Side-chain swaps in a minibinder for a pentapeptide repeat protein

The target is a pentapeptide repeat-containing protein from Chloroflexota, possibly a single domain of it.

Target sequence: MGEPVSKQELLEALKNDPVEFKRLRTEDPRADLDLRGADLAGCDLRGVNLAGAMLKDSCLRGSNCTGANLRFADLTDADVRDVELGEANLHQSVLAGADLEGSNLGDIESRTRICLHPDVFRNVKWGREELEMMLRIINENQNWTVKYEIVPKE

Starting binder sequence: MDFDDFQKLLSILLRFERGDAEKANKENPEETAKALKKISAFYQKLKKTDLAEKAEDPDEKIEYFAFINSFKRLVKAAKKSGSPLLKYLKY

Co-folded model of the target and the binder:
């Protein structure tokens, strides 16, 4: 094992060279995947292994995360707008404060469950269609039903 | 402990390391202590064996090392803050 891979090196590989990113991950599985504050907007992240990634305050806007492994990822306060998350694995990830407006969550893998602790919903920004889609997914994949009422603001 | 049980334990550890430990301890100190003891016991197992090194599935290997790293960060933060929870952490 050589020197630790820099955050810039990880970002460059993640953005431009998925084969190299996989090599860096495999070559040093002991290293943290520290992507806090990273700009990943518009990136092709299909099938990428981001398990346990530290993505707090990052920007994923417009990226394609189809089939990505985001298990245990920390997406606290991340900009996740307009992201493709079909077949992504979000099991036990943290989405507190994340912005999911416009994102596609409809094809999330059936074995994958989003963490439903109260902190997951605190400060999450919702469009109506995104909220209704999330509630449908929750209701289809849980042993209980979420009921809600939308009331006018004063 | 099978891998599903490990993943549940890893999830708890990551939540604690990311800031939830003190809140959890205020809300349910007995369960928090129990969880920290389980986390410590598995860290000791990973430290004393080559389980993480011999994992053949790359995703499993990554998760074992995420556990090790998260535990070390939890201990470092507990020492820095003088947390009373440090007594449950065997490192």
């Amino acid at each position: 094992m050589g020197e630790p891979v820099s955050k810039q090196e990880l970002l460059e590989a993640l953005k431009n060279d998925p084969v190299e990113f996989k090599r860096l991950r495999t070559e040093d599985p002991r290293a943290d995947l520290d992507l806090r504050g990273a700009d990943l907007a518009g990136c092709d992240l299909r099938g990428v292994n981001l398990a346990g990634a530290m993505l707090k305050d990052s920007c994923l806007r417009g990226s394609n995360c189809t089939g990505a492994n985001l298990r245990f990822a920390d997406l606290t306060d991340a900009d996740v707008r307009d992201v493709e998350l079909g077949e992504a694995n979000l099991h036990q990830s943290v989405l507190a404060g994340a912005d999911l407006e416009g994102s596609n969550l409809g094809d999330i893998e059936s074995r994958t469950r989003i963490c439903l602790h109260p902190d997951v919903f605190r400060n999450v920004k919702w469009g109506r269609e995104e909220l209704e889609m999330m509630l449908r997914i929750i209701n289809e994949n849980q042993n209980w039903t979420v009921k809600y009422e939308i009331v006018p603001k004063e | 402990m099978d891998f599903d049980d490990f993943q549940k334990l890893l999830s708890i550890l990551l939540r604690f390391e990311r800031g939830d430990a003190e809140k959890a301890n205020k809300e349910n100190p007995e369960e928090t202590a129990k969880a920290l003891k389980k986390i410590s016991a598995f860290y000791q197992k990973l430290k004393k064996t080559d389980l993480a090194e011999k994992a053949e599935d790359p995703d499993e290997k990554i998760e074992y090392f995420a556990f090790i790293n998260s535990f070390k960060r939890l201990v470092k933060a507990a020492k820095k803050s003088g947390s009373p929870l440090l007594k449950y952490l065997k490192y």

All structures and effects on binding described here are computed, and none has been measured.

The first mutant makes two swaps in the binder, Gln7Glu and Asp59Asn, and is favored by the calculation over the starting design. Gln7, in helix 1, hydrogen bonds to target Arg71 and rests against target Phe72. Glutamate keeps the ring contact, turns the hydrogen bond into a salt bridge and adds a hydrogen bond to target His91. In helix 5, Asn59 bonds to target Asn49 just as the aspartate does. The new charge pair is the likelier source of the gain, though the swaps are not separated. This mutant becomes the running best.

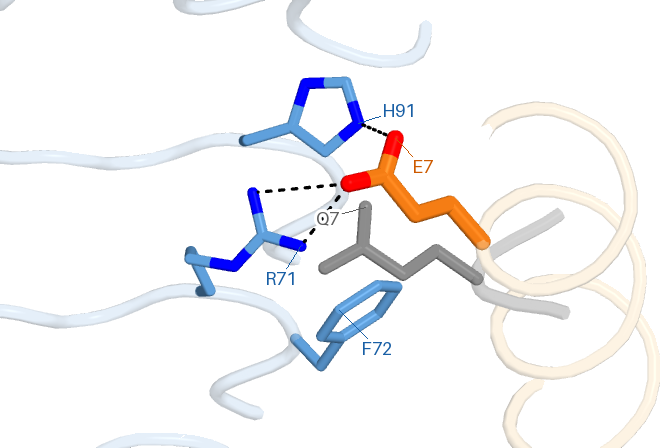
Gln7Glu with target Arg71, Phe72 and His91, showing the old side chain in gray, the new one in orange and target residues in blue. Each close-up shows one of several predicted models, with close polar atoms joined by dashes; only those that persist from model to model count as bonds in the text.

Leu14Ala with Asn69Asp is strongly disfavored, and the calculation finds no reliable placement for the binder. In the running best, Leu14 lies against target Phe72, while Asn69 hydrogen bonds to target Asp32 and the backbone of target Arg30. Alanine offers the ring less nonpolar surface, and aspartate would replace a hydrogen bond donor with a negative charge beside Asp32. Either could be costly.

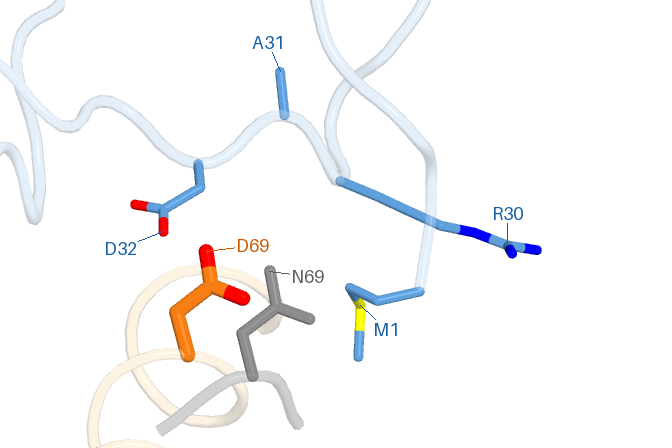
Asn69Asp with target Arg30, Ala31 and Asp32.

The calculation also strongly disfavors Arg18Ser with Phe65Leu. Arg18, in helix 1, reaches target Asp74, and Phe65, in helix 5, covers target Pro29 and Arg30. The mutant has no dependable binding geometry, perhaps because serine is too short or because leucine lacks the flat face that suits a proline ring.

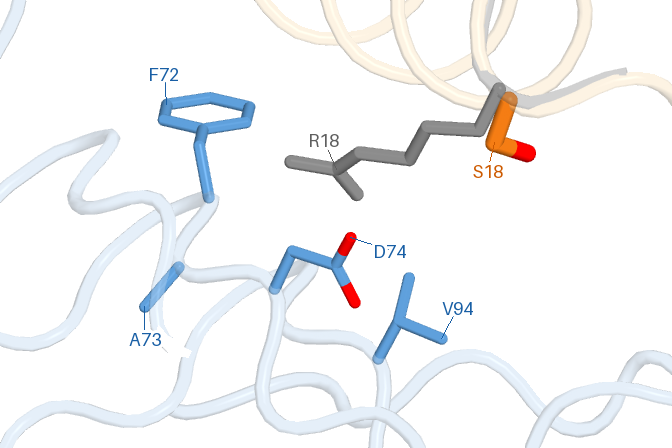
Arg18Ser laid onto the earlier design's pose, with target Phe72, Ala73, Asp74 and Val94.

Ile62Leu with Glu63Lys is heavily disfavored and leaves the binder's position uncertain. In helix 5, Ile62 fits against target Arg25 and Pro29, while Glu63 touches target Phe72 and forms a salt bridge with target Arg71. Lysine would turn that attraction into repulsion, a plausible cause, although leucine's different branching may also matter.

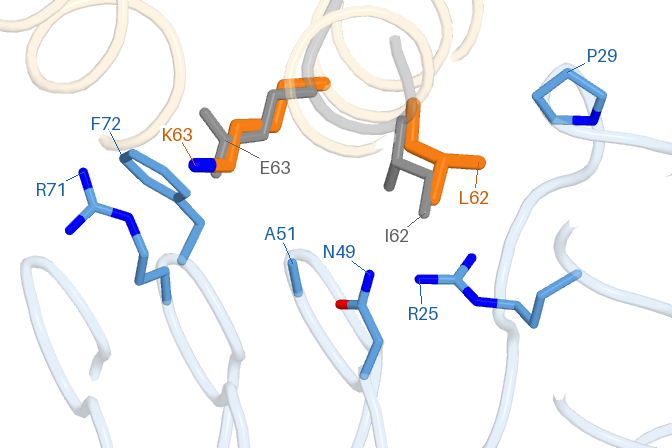
Ile62Leu and Glu63Lys with target Arg25, Pro29, Arg71 and Phe72.

Ser11Ile with Leu14Ile is disfavored, again without a trustworthy model of the complex. Ser11 hydrogen bonds to target Gln92, which isoleucine's side chain cannot do. Both swaps also put a branch close to the backbone of helix 1, which may spoil the fit around target Phe72, where Leu14 normally sits.

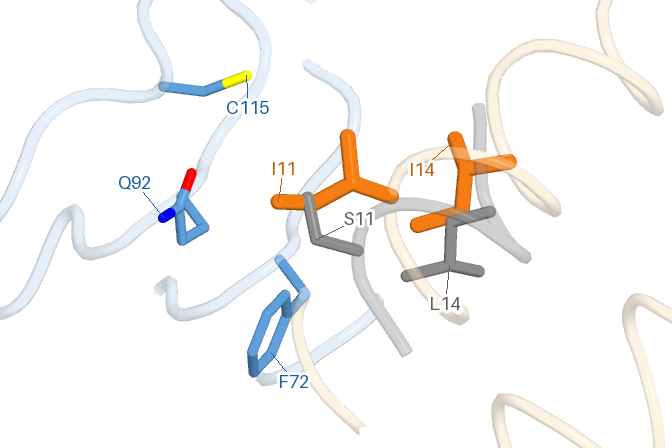
Ser11Ile and Leu14Ile with target Phe72, Gln92 and Cys115.

The calculation disfavors Ile62Ala with Arg73Tyr and cannot settle on how this mutant binds. Alanine would withdraw most of the surface that Ile62 presents to target Arg25 and Pro29. Tyrosine, farther along helix 5, cannot reproduce the salt bridge from Arg73 to target Asp32. The blame cannot be divided between them.

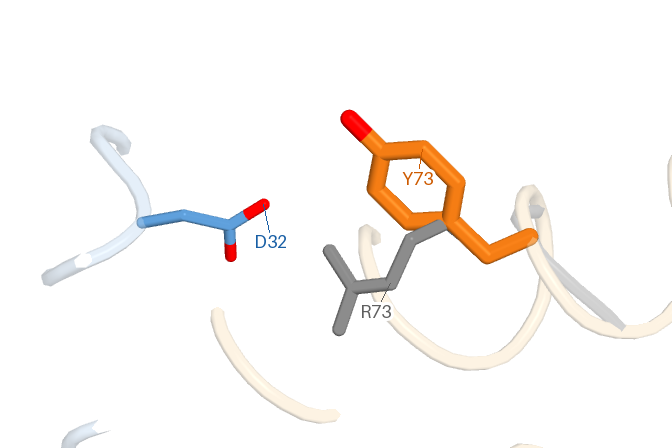
Arg73Tyr laid onto the earlier design's pose, with target Asp32.

Ser11Ile on its own is disfavored. Isoleucine touches target Phe72 and Gln92 but gives up serine's hydrogen bond to Gln92. Added nonpolar contact is not automatically useful, and this bulky side chain may crowd a spot suited to a small one.

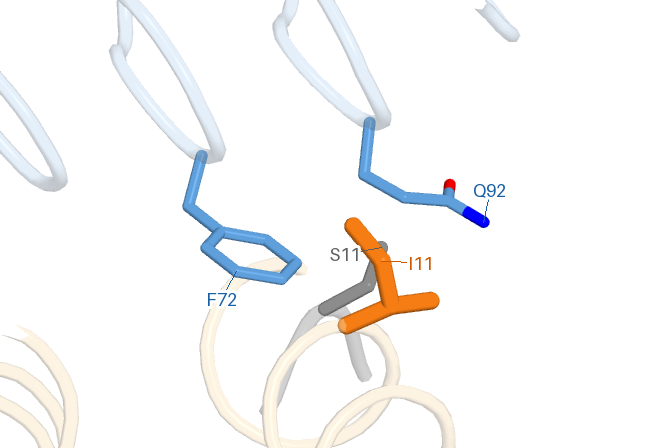
Ser11Ile with target Phe72 and Gln92.

Arg73Ser, also made alone, is strongly disfavored, and no convincing complex emerges. Serine has neither the length nor the charge to pair with target Asp32 as arginine does. With only one residue changed, this is good evidence that the predicted interface depends on Arg73, probably through its salt bridge.

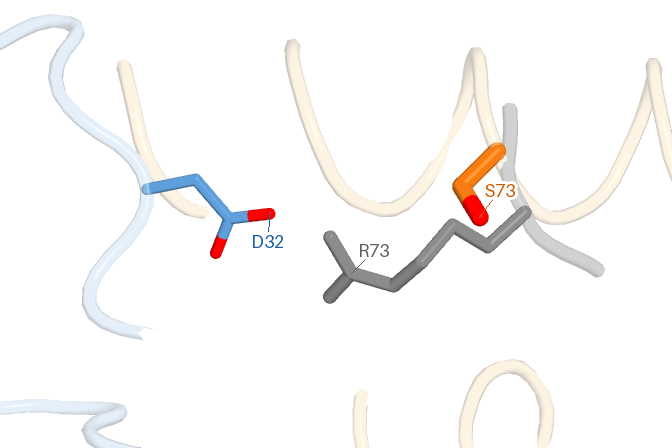
Arg73Ser with target Asp32.

Arg18Glu with Phe65Tyr is disfavored by the calculation. Tyr65 keeps the ring's contacts with target Pro29 and Arg30 and adds a hydrogen bond to Arg30. Glu18, however, brings a negative charge close to target Asp74, where arginine supplied a positive one. That repulsion is the more likely culprit. None of the mutants since the first is carried forward.

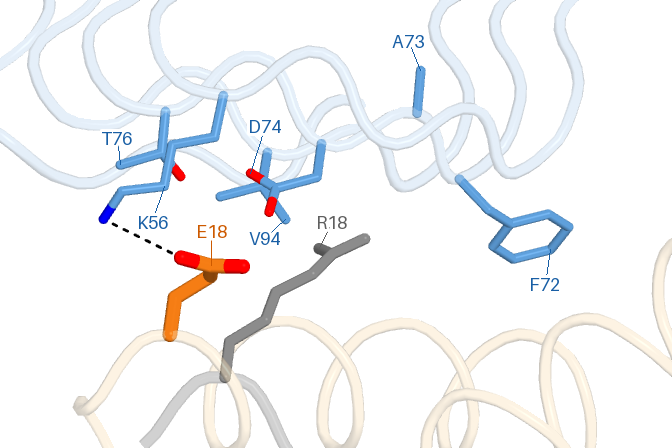
Arg18Glu with target Phe72, Ala73, Asp74 and Val94.

Ala66Val is strongly favored. Ala66, in helix 5, has no steady contact with the target, whereas valine reaches target Gly52, and the binder's Ile62 gains a contact with target Asn49. Because glycine has no side chain, it can leave a hollow in a surface, and valine's extra methyl groups plausibly fill one here. Val66 joins the running best.

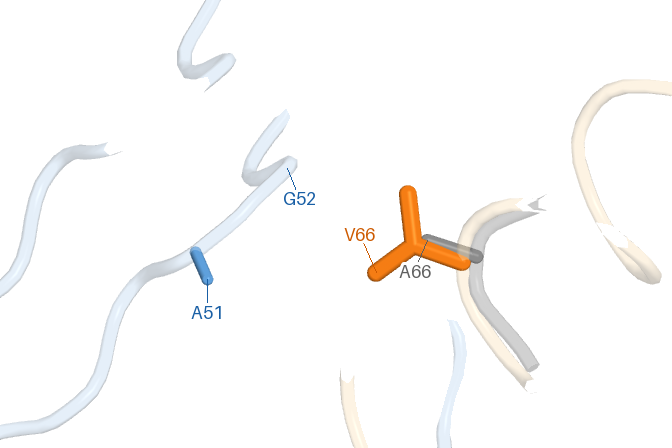
Ala66Val with target Ala51 and Gly52.

Arg18Leu with Phe65Lys is heavily disfavored, and the binder cannot be placed with any certainty. In the running best, Arg18 lies against target Asp74 and hydrogen bonds to the backbone of target Phe72, a bond leucine's side chain cannot make. Lys65 would remove the ring from target Pro29 and bring a positive charge toward target Arg30. Both changes look unsuitable.

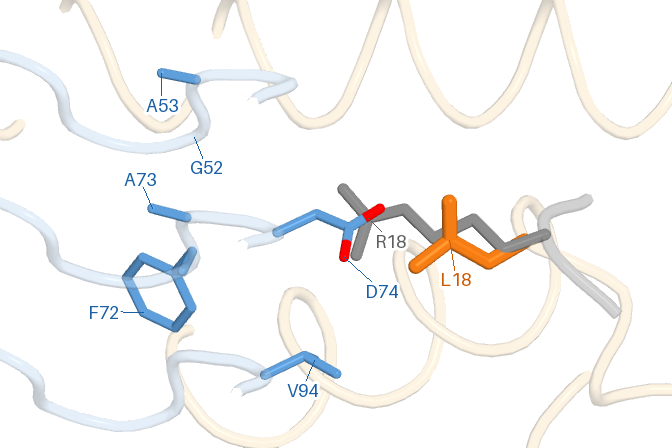
Arg18Leu with target Phe72, Ala73, Asp74 and Val94.

Lys45Phe is neither favored nor disfavored. This position in helix 3 makes no lasting contact with the target as either residue, so even a large change in chemistry has little to act on. The binder's Ile62 loses touch with target Asn49 at no evident cost, and the running best keeps Lys45.

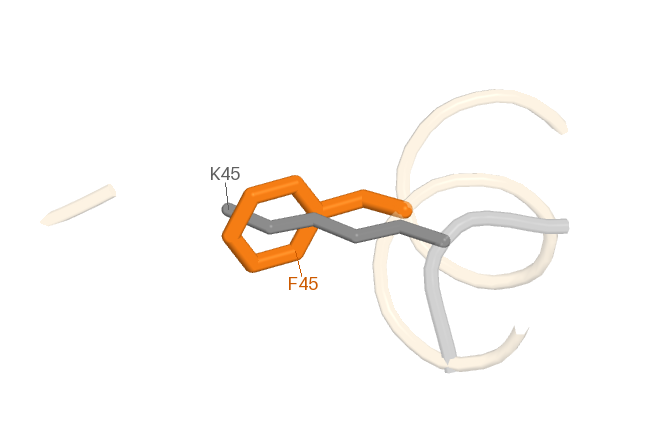
Lys45Phe, with no target residue close enough to be drawn.

The calculation disfavors Glu7Lys. Lysine still leans on target Phe72, but the salt bridge to target Arg71 gives way to two neighboring positive charges, and the contact between binder Ile62 and target Asn49 lapses. Together with the first mutant, this suggests that position 7 does best with a negative charge.

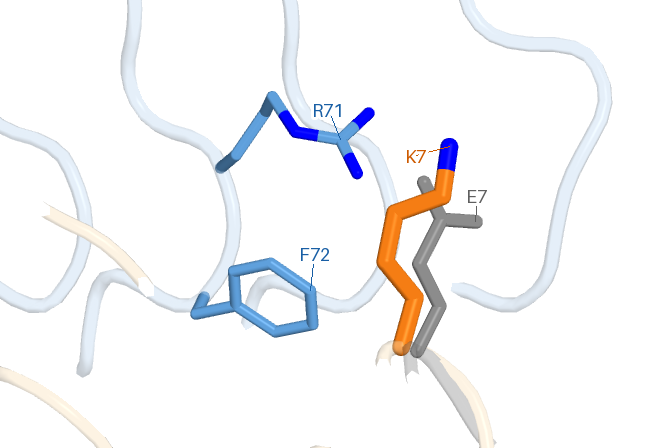
Glu7Lys with target Arg71 and Phe72, the old binder laid onto the new pose.

Ile62Val with Glu63Trp is strongly disfavored and yields no credible binding arrangement. Valine would shorten the side chain that meets target Arg25, Pro29 and Asn49. Tryptophan would abolish the salt bridge to target Arg71 and force a large ring in beside target Phe72. As with the earlier pair at these positions, the loss of Glu63 is a suspect but is not isolated.

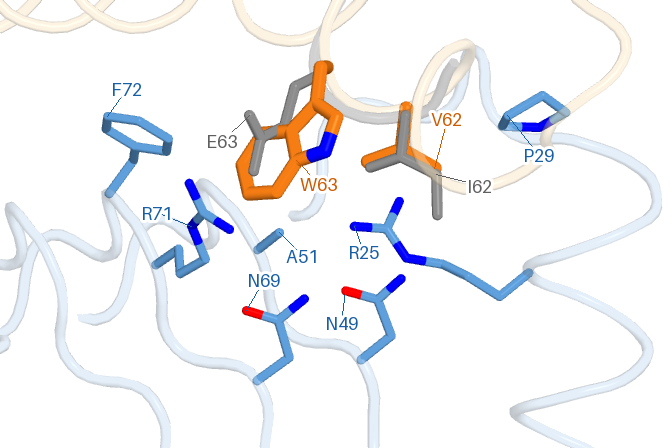
Ile62Val and Glu63Trp with target Arg25, Pro29, Asn49, Arg71 and Phe72.

Leu10Ala with Ile62Phe is disfavored by a wide margin. Ala10 still touches target Phe72, and Phe62 meets target Arg25, Pro29 and Asn49 as isoleucine does. Binder Arg18 even gains a contact with target Val94, and binder Asn69 a hydrogen bond to target Asp32. These contacts do not explain the result, though thinner cover on Phe72 or crowding at position 62 might.

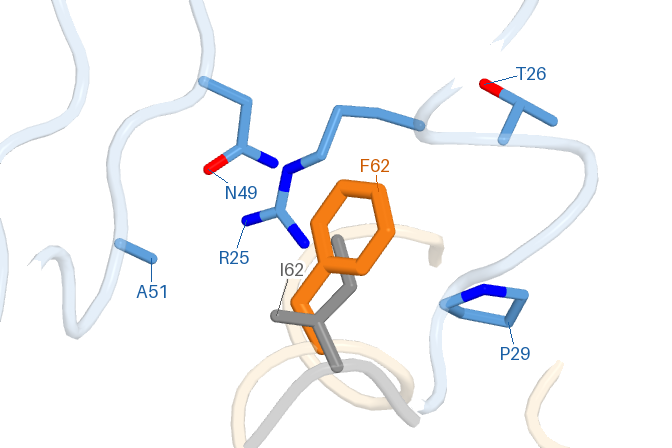
Ile62Phe with target Arg25, Pro29 and Asn49.

Ile12Val with Phe65Tyr is favored by the calculation. Position 12, in helix 1, has no steady target contact before or after. Tyr65 covers target Pro29 and Arg30 as phenylalanine does, this time without a hydrogen bond, and binder Ile62 lets go of target Asn49. The contacts offer no clear reason for the gain, and neither swap can claim it alone. Both enter the running best, which strengthens the suspicion that Glu18 was the problem in the earlier Tyr65 mutant.

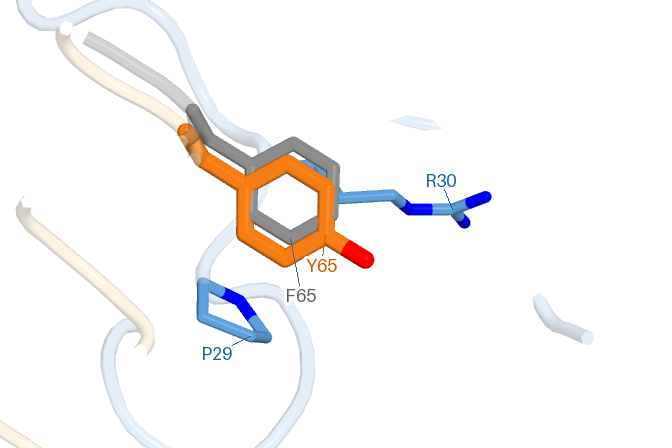
Phe65Tyr with target Pro29 and Arg30.

Leu14Tyr is disfavored. Tyrosine keeps leucine's contact with target Phe72, reaches target Val94 and hydrogen bonds to the target backbone at Phe72, Ala73 and Asp74. Meanwhile, binder Ser11 loses its hydrogen bond to target Gln92, and binder Arg18 loses its bond to the Phe72 backbone. The larger ring seems to gain its contacts at its neighbors' expense.

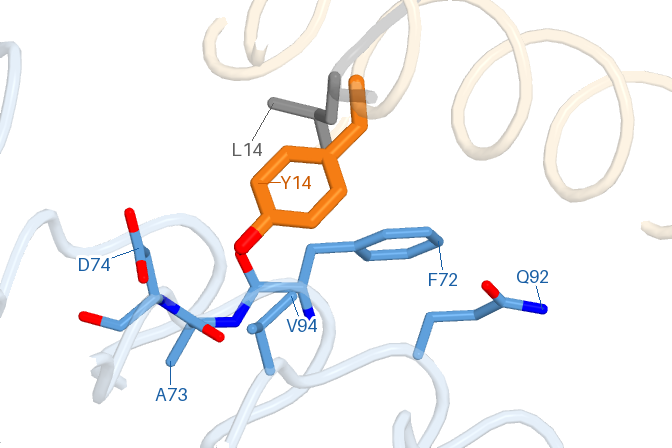
Leu14Tyr with target Phe72, Ala73, Asp74, Gln92 and Val94.

Ser11Ala with Ala78Leu leaves the calculation essentially indifferent. Ala11 touches target Gln92 without serine's hydrogen bond, and position 78, in helix 5, has no steady target contact either way. Unless the swaps offset each other, the hydrogen bond is dispensable, which points to bulk or shape as the trouble with isoleucine at position 11. Neither swap is kept.

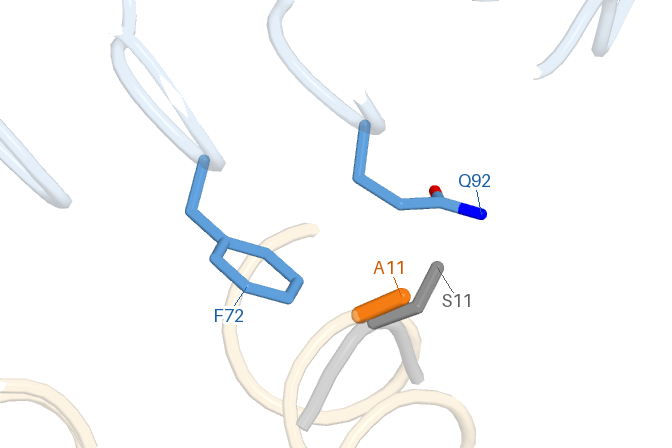
Ser11Ala with target Phe72 and Gln92.

The best design overall carries Gln7Glu, Ile12Val, Asp59Asn, Phe65Tyr and Ala66Val. The calculation strongly favors it over the start and models its interface with confidence.

Final binder sequence: MDFDDFEKLLSVLLRFERGDAEKANKENPEETAKALKKISAFYQKLKKTDLAEKAEDPNEKIEYYVFINSFKRLVKAAKKSGSPLLKYLKY

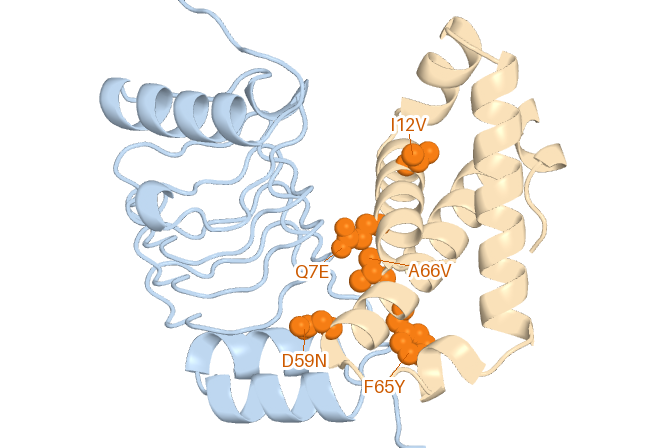
The final complex, with the target in pale blue, the binder in pale orange and the side chains that differ from the start as orange spheres.

Against this target, the predictions favor a binder whose helices 1 and 5 combine close nonpolar fit with complementary charges. Leu10 and Leu14 lie against target Phe72, while acidic residues at positions 7 and 63 pair with target Arg71. Arginines at 18 and 73 form salt bridges with target Asp74 and Asp32. Isoleucine at 62 and an aromatic ring at 65 cover target Pro29, and valine at 66, the clearest single gain, meets target Gly52. Position 11 appears to need a small residue, and neutral asparagines at 59 and 69 supply hydrogen bonds to target Asn49 and the Arg30 backbone. The support is firmest at positions 7, 11, 14, 66 and 73, where swaps were made singly.

The predictions argue against placing like charges near target Arg71, Asp74 or Asp32, giving up Arg73, or adding bulk at positions 11 and 14. Every mutant that alters Ile62 is also disfavored, though always alongside a second swap. Extra contacts alone are a poor guide to predicted binding, especially when they displace those a neighboring side chain already makes.